Biochemist: A glutamate stands out at this site, on a helix lined with acidic side chains. The target is a MarR family winged helix-turn-helix transcriptional regulator from Desulfogranum marinum, and the binder is a nanobody.

Target: MRYDPFNSYTFFLVVAAKRVRERLHHKFLQAGYDISPEKYGMLVLLSRQEGMSQQSIADKFEISKVAAFKLITNLEKRGFVIRKPDQKDGRSKLVYLTEQGQDIYEKLIVLAQDNLNECGQGIDHEELKILKTTLRKIIDNSQK

Starting nanobody: EVQLVESGGGLVQAGGSLRLSCVASGITLSNRRSAWYRQPPGNERDWVATIGKEIILYADSVKGRFTVSRDNAKNTLYLQMNSLEPEDTATYYCWDRLHRIWGQGTLVTVSS

Modelled complex:
Amino acid sequence: MRYDPFNSYTFFLVVAAKRVRERLHHKFLQAGYDISPEKYGMLVLLSRQEGMSQQSIADKFEISKVAAFKLITNLEKRGFVIRKPDQKDGRSKLVYLTEQGQDIYEKLIVLAQDNLNECGQGIDHEELKILKTTLRKIIDNSQK
Amino acid sequence: EVQLVESGGGLVQAGGSLRLSCVASGITLSNRRSAWYRQPPGNERDWVATIGKEIILYADSVKGRFTVSRDNAKNTLYLQMNSLEPEDTATYYCWDRLHRIWGQGTLVTVSS
């Protein structure tokens, strides 16, 4: 079988991810929220967790500690997160979502759900389920 | 003193229904963000649903089957669980965001 880079599953993955992300970001901006999809993802994570270390956040998003620190610092300056000492390790801090952070998260997730539904129009539930399973396999294979 | 007490767990056959209750004392739930979590045996605690100020959010695994509600007169949060599956077996906890308080949990076992 002849390899065509522009008809490969990897090409479609990159293009789809970029376009869905850009669409989401524009949707936030259009509604008056200057929040990147990465910062939104962090708010989502913190809305579901009782405190997380910066290392745990970095691991969950598969980004560097430096990248996680920058995102957390930006959110903290905006009043969306706070850091508190870890009871088990007084030198480390846990990151928590503030009430203001929860407020903006609840507005952003509505927009994100709209984006999801719009991008997924015409794709039935079983196709999306297979897509998620297939993507998980690709992720696992890429780790060697 | 703030306390959350879950009840309503038990053994149920697949396809059945249960209604969990979370009674709050020391706080008034009508103005609070609360959530349901569950911890399957041998696993970490997973988010199930959040009742927020203006919206209610559900994990994908429970959408359409579970419903969160609140009875302000009884200061009680509810989780109605329908079409239960063995994968729903877990200890269910309610959680108050402001005080970061968990209940002690109520065990739900769904048999095949």

Structural biologist: That glutamate is the target's E106, counting sequentially along each chain rather than by an antibody scheme. E99, Q102, D103 and Y105 share its helix, while R48, the loop residue E50 and the strand residue Y96 extend the site. All structures and binding outcomes here are computed, and none is measured. Each step modifies the incumbent, the best design so far.

Biochemist: What's the likely effect of R33N with E54Y?

Structural biologist: A large predicted gain in binding, so both substitutions carry forward. In CDR1, R33 forms salt bridges with the target's E99, D103 and E106. Asparagine trades these for hydrogen bonds to D103 and, through backbone, E99, still resting against Q102. In CDR2, E54 only grazes the target, whereas tyrosine lies against its D103, E106 and K107 and makes a backbone hydrogen bond to E106. Replacing an acid with a ring plausibly suits this acidic helix, but the credit is shared.

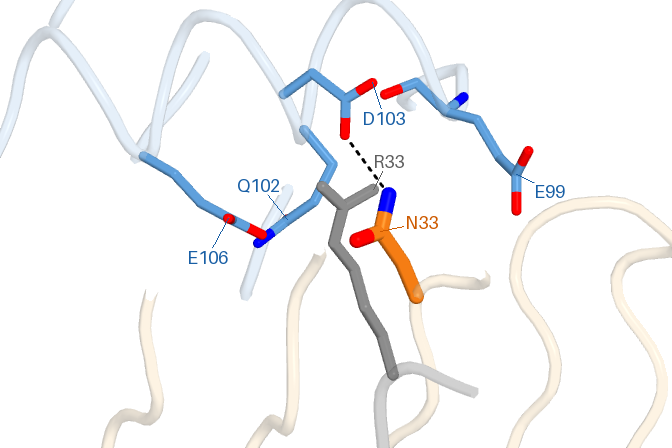
R33N beside the target's E99, Q102, D103 and E106, with the old side chain gray, the new one orange and target residues blue. The close-ups each come from a single predicted structure, whose polar contacts are dashed; the text goes by what most predictions agree on, which may be fewer bonds.

Biochemist: Should I expect G52Y with I55V to leave binding intact, or change it?

Structural biologist: Change it, much for the worse, with no dependable pose predicted. In CDR2, G52 just brushes the target's E106, while I55 packs against it and makes a backbone hydrogen bond. Tyrosine may crowd the loop, or valine may offer too little surface. The incumbent stays.

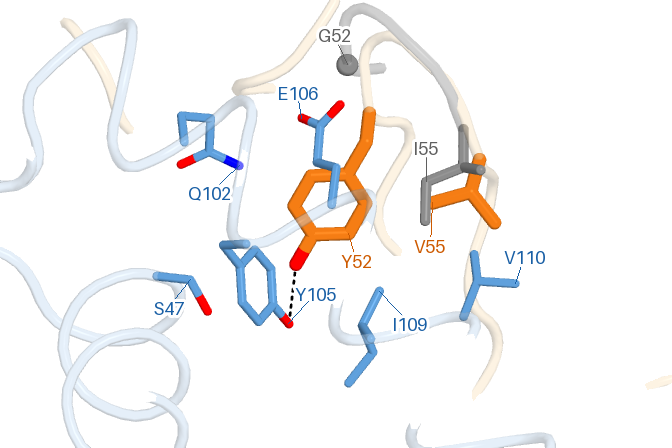
G52Y and I55V near the target's Y105, E106 and I109.

Biochemist: In which direction do W95L and R100Q push binding?

Structural biologist: Steeply downward in the prediction, which settles on no reliable complex. In CDR3, W95 rests on the target's E50, and R100 on its Y96. Glutamine would remove a like charge near the target's K84, but any relief seems outweighed by shrinking these side chains.

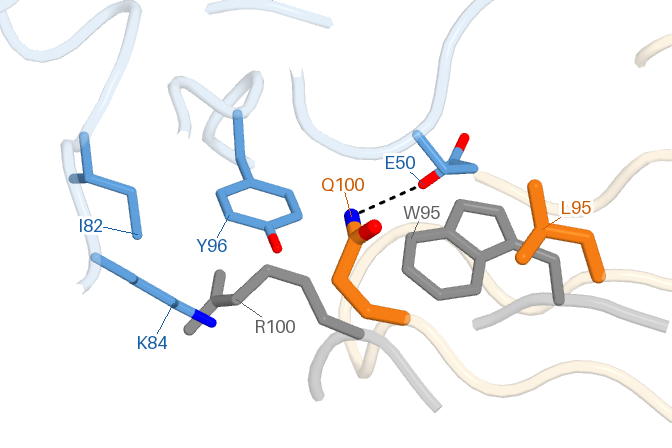
W95L and R100Q with the target's E50, I82, K84 and Y96.

Biochemist: What's the likely effect of Y54E with L98P?

Structural biologist: A large predicted loss, leaving the pose uncertain. Binder position 54 gives up its ring against the target's D103, E106 and K107 and returns an acid to that helix. Proline replaces a leucine touching the target's E99 and may distort CDR3. Either could be responsible.

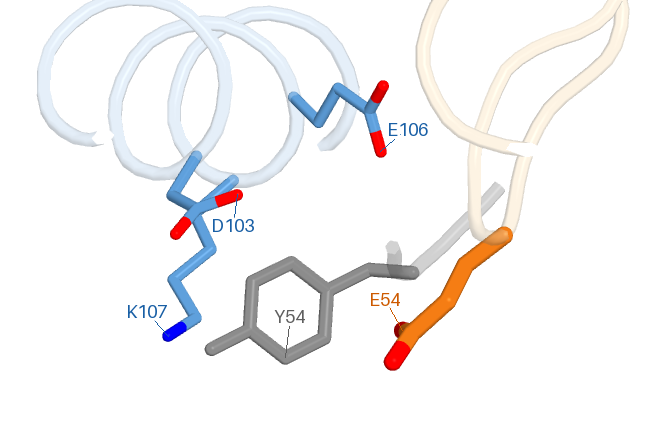
Y54E beside the target's D103, E106 and K107.

Biochemist: Should I expect L98K alone to change binding?

Structural biologist: Yes, for the better by prediction, and it joins the incumbent. Lysine packs against the target's E99 as leucine does, and the binder's W95 gains a hydrogen bond to the target's E50. A positive charge probably suits the acidic surroundings, although no salt bridge appears.

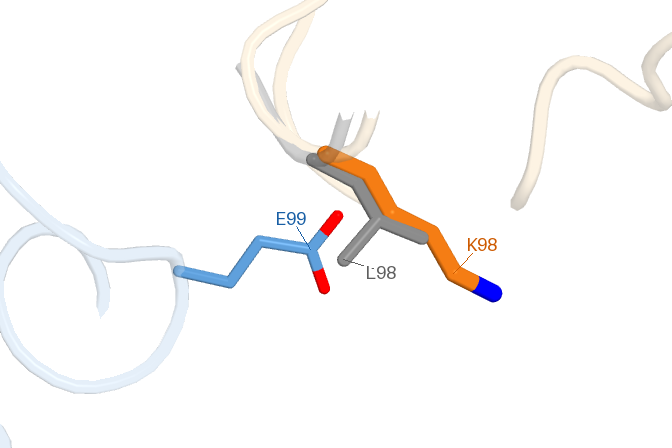
L98K next to the target's E99.

Biochemist: Which way does R32E push binding?

Structural biologist: Sharply downward, with no convincing placement computed. R32 in CDR1 forms salt bridges with the target's E99 and D103, so glutamate presumably turns attraction into repulsion. As the only substitution here, it owns the result.

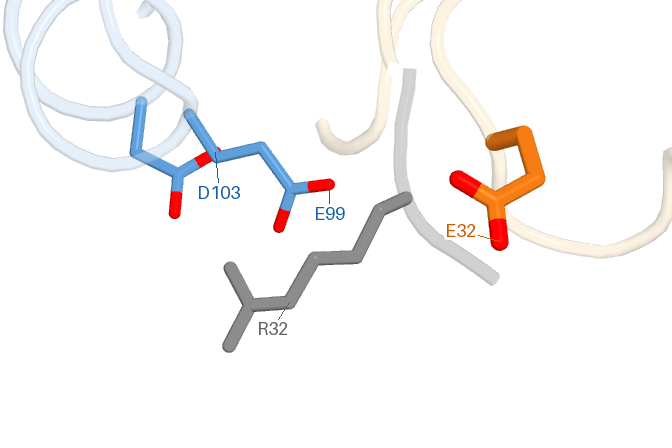
R32E facing the target's E99 and D103.

Biochemist: What's the likely effect of G52Y, L57I and K98T?

Structural biologist: A large loss in predicted binding, without a trustworthy pose. The binder's L57 lies against the target's Y105, and isoleucine keeps that hydrophobic character. Threonine removes the positive charge beside the target's E99, and tyrosine again adds bulk near its E106. Crowding at G52 is a suspect, but is not isolated.

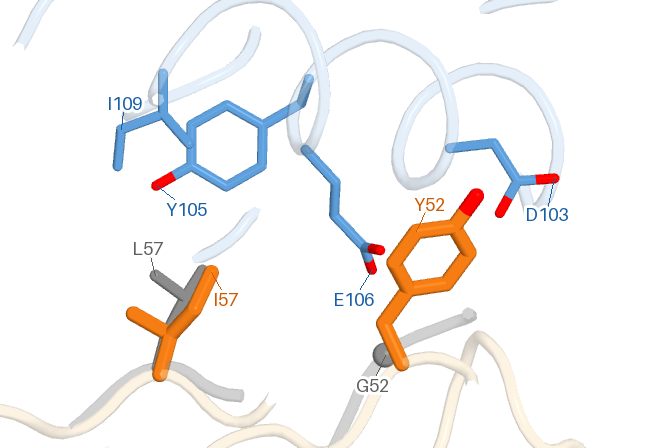
G52Y and L57I, laid onto the earlier design's pose, near the target's D103, Y105, E106 and I109.

Biochemist: Should I expect T50N with K53R to leave binding intact?

Structural biologist: No, it is predicted to weaken, so neither is kept. The binder's T50 hardly reaches the target's Q102, while asparagine hydrogen-bonds to the backbone of the target's S47. Arginine keeps K53's packing on the target's D103 and backbone hydrogen bond to E106, and adds a salt bridge to D103. Other contacts appear too, so the contacts don't explain the decline.

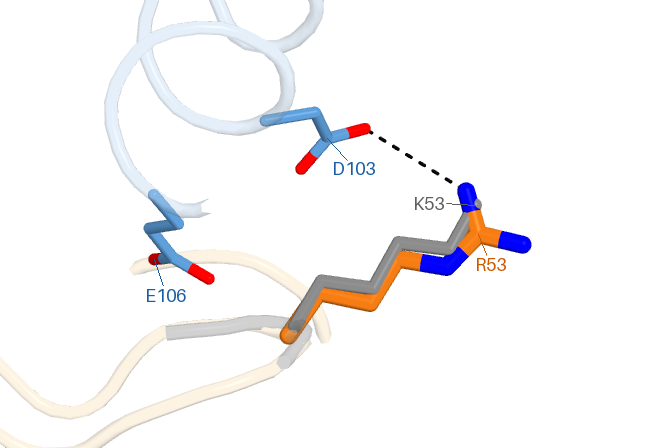
K53R beside the target's D103 and E106.

Biochemist: In which direction do G52N, L57E and R100Y push binding?

Structural biologist: Far downward, and the modelled complex becomes unreliable. Asparagine adds a side chain near the target's E106, glutamate puts a charge where leucine meets its Y105, and tyrosine replaces an arginine lying along its I82 and Y96. Any of them could spoil the fit.

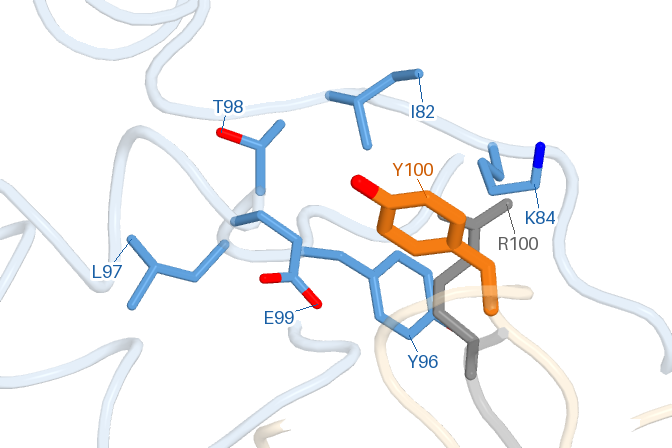
R100Y near the target's I82, K84 and Y96.

Biochemist: What's the likely effect of Y54N, L57K and R100K?

Structural biologist: A large predicted loss, with no clear binding mode. Asparagine cannot cover the target's D103, E106 and K107 as tyrosine does, and lysine at 57 brings charge to its Y105. Lysine at 100 stays positive near the target's K84 but lacks arginine's flat end beside Y96. Lost packing is a reasonable guess.

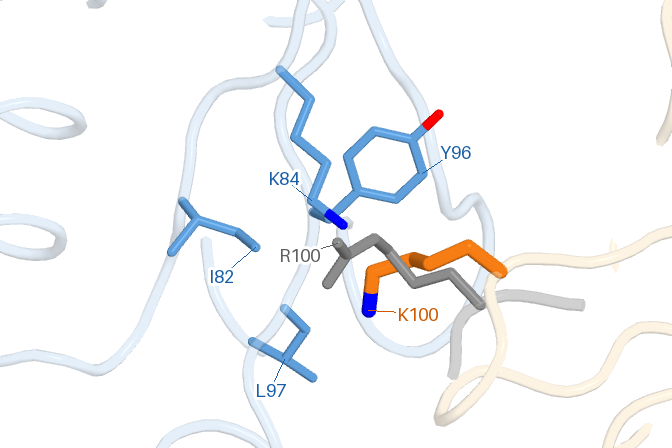
R100K near the target's I82, K84 and Y96.

Biochemist: Should I expect N33V, I55S and R97N to change binding?

Structural biologist: Yes, much for the worse; the prediction finds no secure pose. In CDR3, R97 forms a salt bridge with the target's E50, hydrogen-bonds to its Q102 and lies along its L97 and T98. Asparagine is shorter and uncharged. Valine also removes an amide beside the target's Q102, and serine offers less surface to its E106, so the blame cannot be divided.

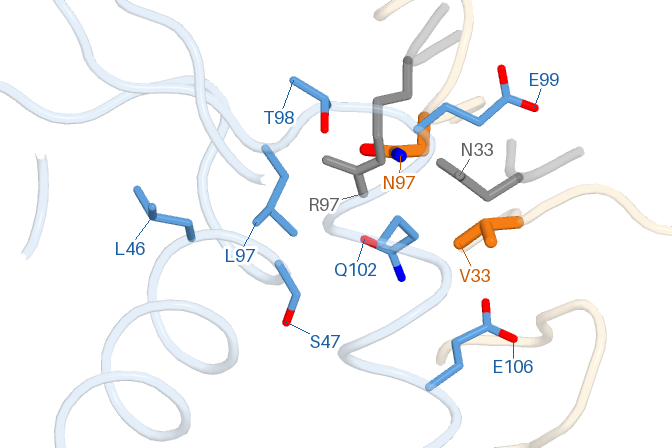
R97N and N33V near the target's L97, T98, E99 and Q102.

Biochemist: Which way do L29S, K53R and L57I push binding?

Structural biologist: Upward, by prediction, and all three enter the incumbent. Neither leucine nor serine at CDR1 position 29 steadily touches the target. Isoleucine keeps the contact with the target's Y105, and arginine again adds a salt bridge to its D103. That bridge may help, but it also appears in the weaker design with T50N, so it guarantees nothing.

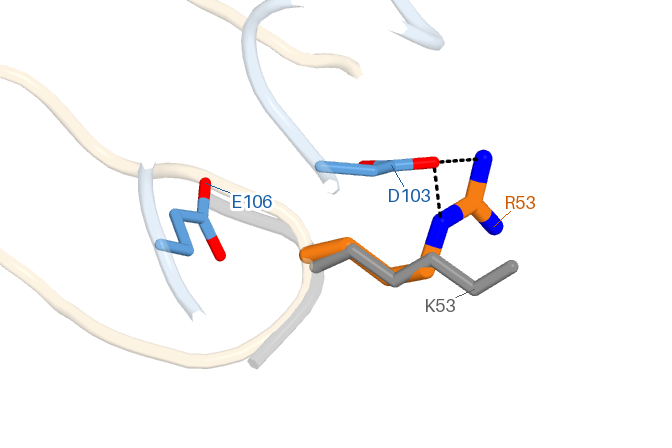
K53R with the target's D103 and E106.

Biochemist: What's the likely effect of N33D, Y54H and R97K?

Structural biologist: A large predicted loss, with the placement in doubt. Aspartate brings negative charge beside the target's Q102, among acids, and histidine offers a smaller ring to its helix. Lysine keeps R97's charge but may not reach both the target's E50 and Q102. Conservative-looking substitutions can be costly together.

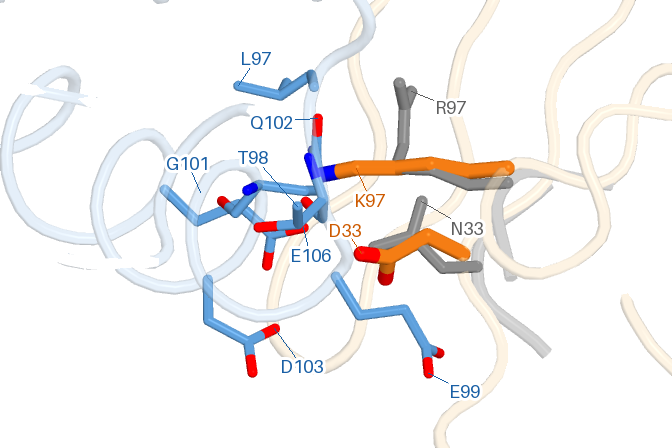
R97K and N33D, laid onto the earlier design's pose, near the target's E99, Q102 and D103.

Biochemist: Should I expect Y54R to leave binding intact, or change it?

Structural biologist: Change it, for the worse in the model, so tyrosine stays. Arginine merely skims the target's E106, losing the packing on D103, E106 and K107. The backbone hydrogen bonds from binder positions 54 and 55 to E106 both disappear. Even beside acids, this position seems to need tyrosine's shape more than a positive charge.

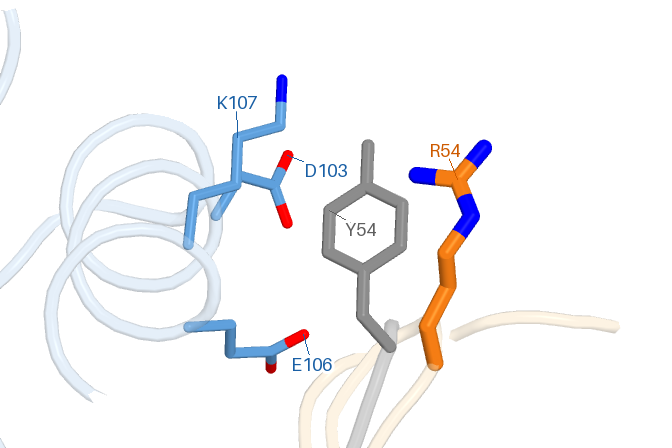
Y54R beside the target's D103, E106 and K107.

Biochemist: In which direction do N33D and R97F push binding?

Structural biologist: Steeply downward, with no credible complex predicted. Phenylalanine can make neither R97's salt bridge to the target's E50 nor its hydrogen bond to Q102, and aspartate again faces the acidic helix. Both may contribute.

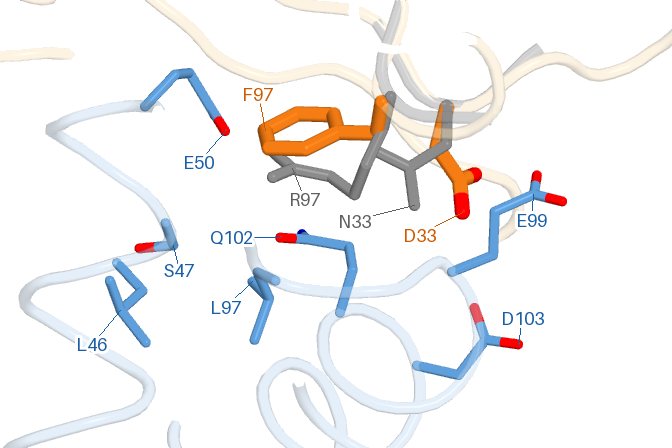
R97F and N33D, laid onto the earlier design's pose, near the target's E50, E99, Q102 and D103.

Biochemist: What's the likely effect of G52P, R97F and R100W?

Structural biologist: A large loss in predicted binding, and no firm pose. Proline constrains CDR2 near the target's E106, and phenylalanine forfeits the polar contacts with its E50 and Q102. Tryptophan removes the like charge near the target's K84 but may fit poorly against Y96. No single cause is separable.

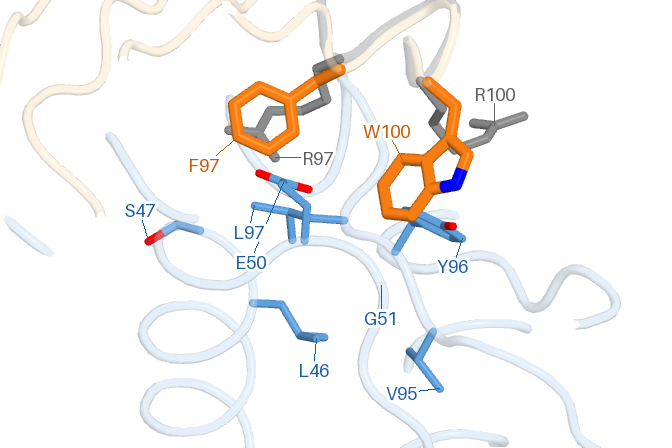
R97F and R100W, laid onto the earlier design's pose, near the target's E50, Y96 and L97.

Biochemist: Which design comes out best?

Structural biologist: The one carrying L29S, R33N, K53R, E54Y, L57I and L98K. It is predicted to bind far better than the start, though confidence in its interface is only moderate.

Final nanobody: EVQLVESGGGLVQAGGSLRLSCVASGITSSNRNSAWYRQPPGNERDWVATIGRYIIIYADSVKGRFTVSRDNAKNTLYLQMNSLEPEDTATYYCWDRKHRIWGQGTLVTVSS

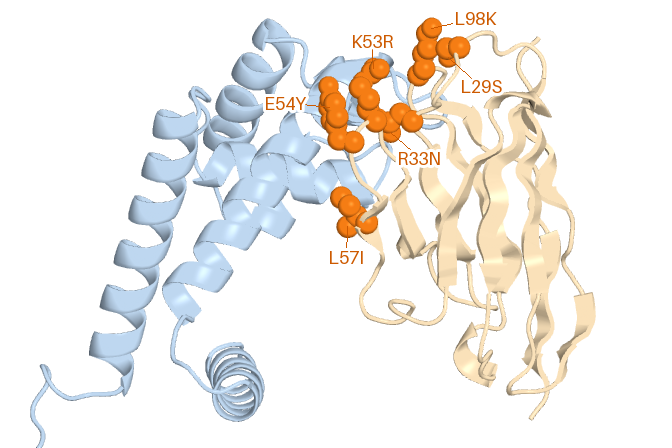
The whole final complex, with the target pale blue, the binder pale orange and side chains that differ from the start as orange spheres.

Biochemist: What does this target want from a binder?

Structural biologist: The predictions favor positive charges placed against its acids: the binder's R32 by E99 and D103, R53 by D103, R97 by E50 and K98 by E99. They also favor tyrosine at binder position 54 across the helix, CDR2 backbone hydrogen bonds to E106, neutral N33 against Q102 and a hydrophobic residue at 57 against Y105. The binder's Y37, W47, W95 and W102 supply aromatic packing around the target's R48 and E50.

The clearest things to avoid, each tried alone, are glutamate at binder position 32 and arginine at 54. Designs replacing the binder's G52, I55, R97 or R100 all fare much worse in prediction, but always with other substitutions present, so keeping those residues is a precaution.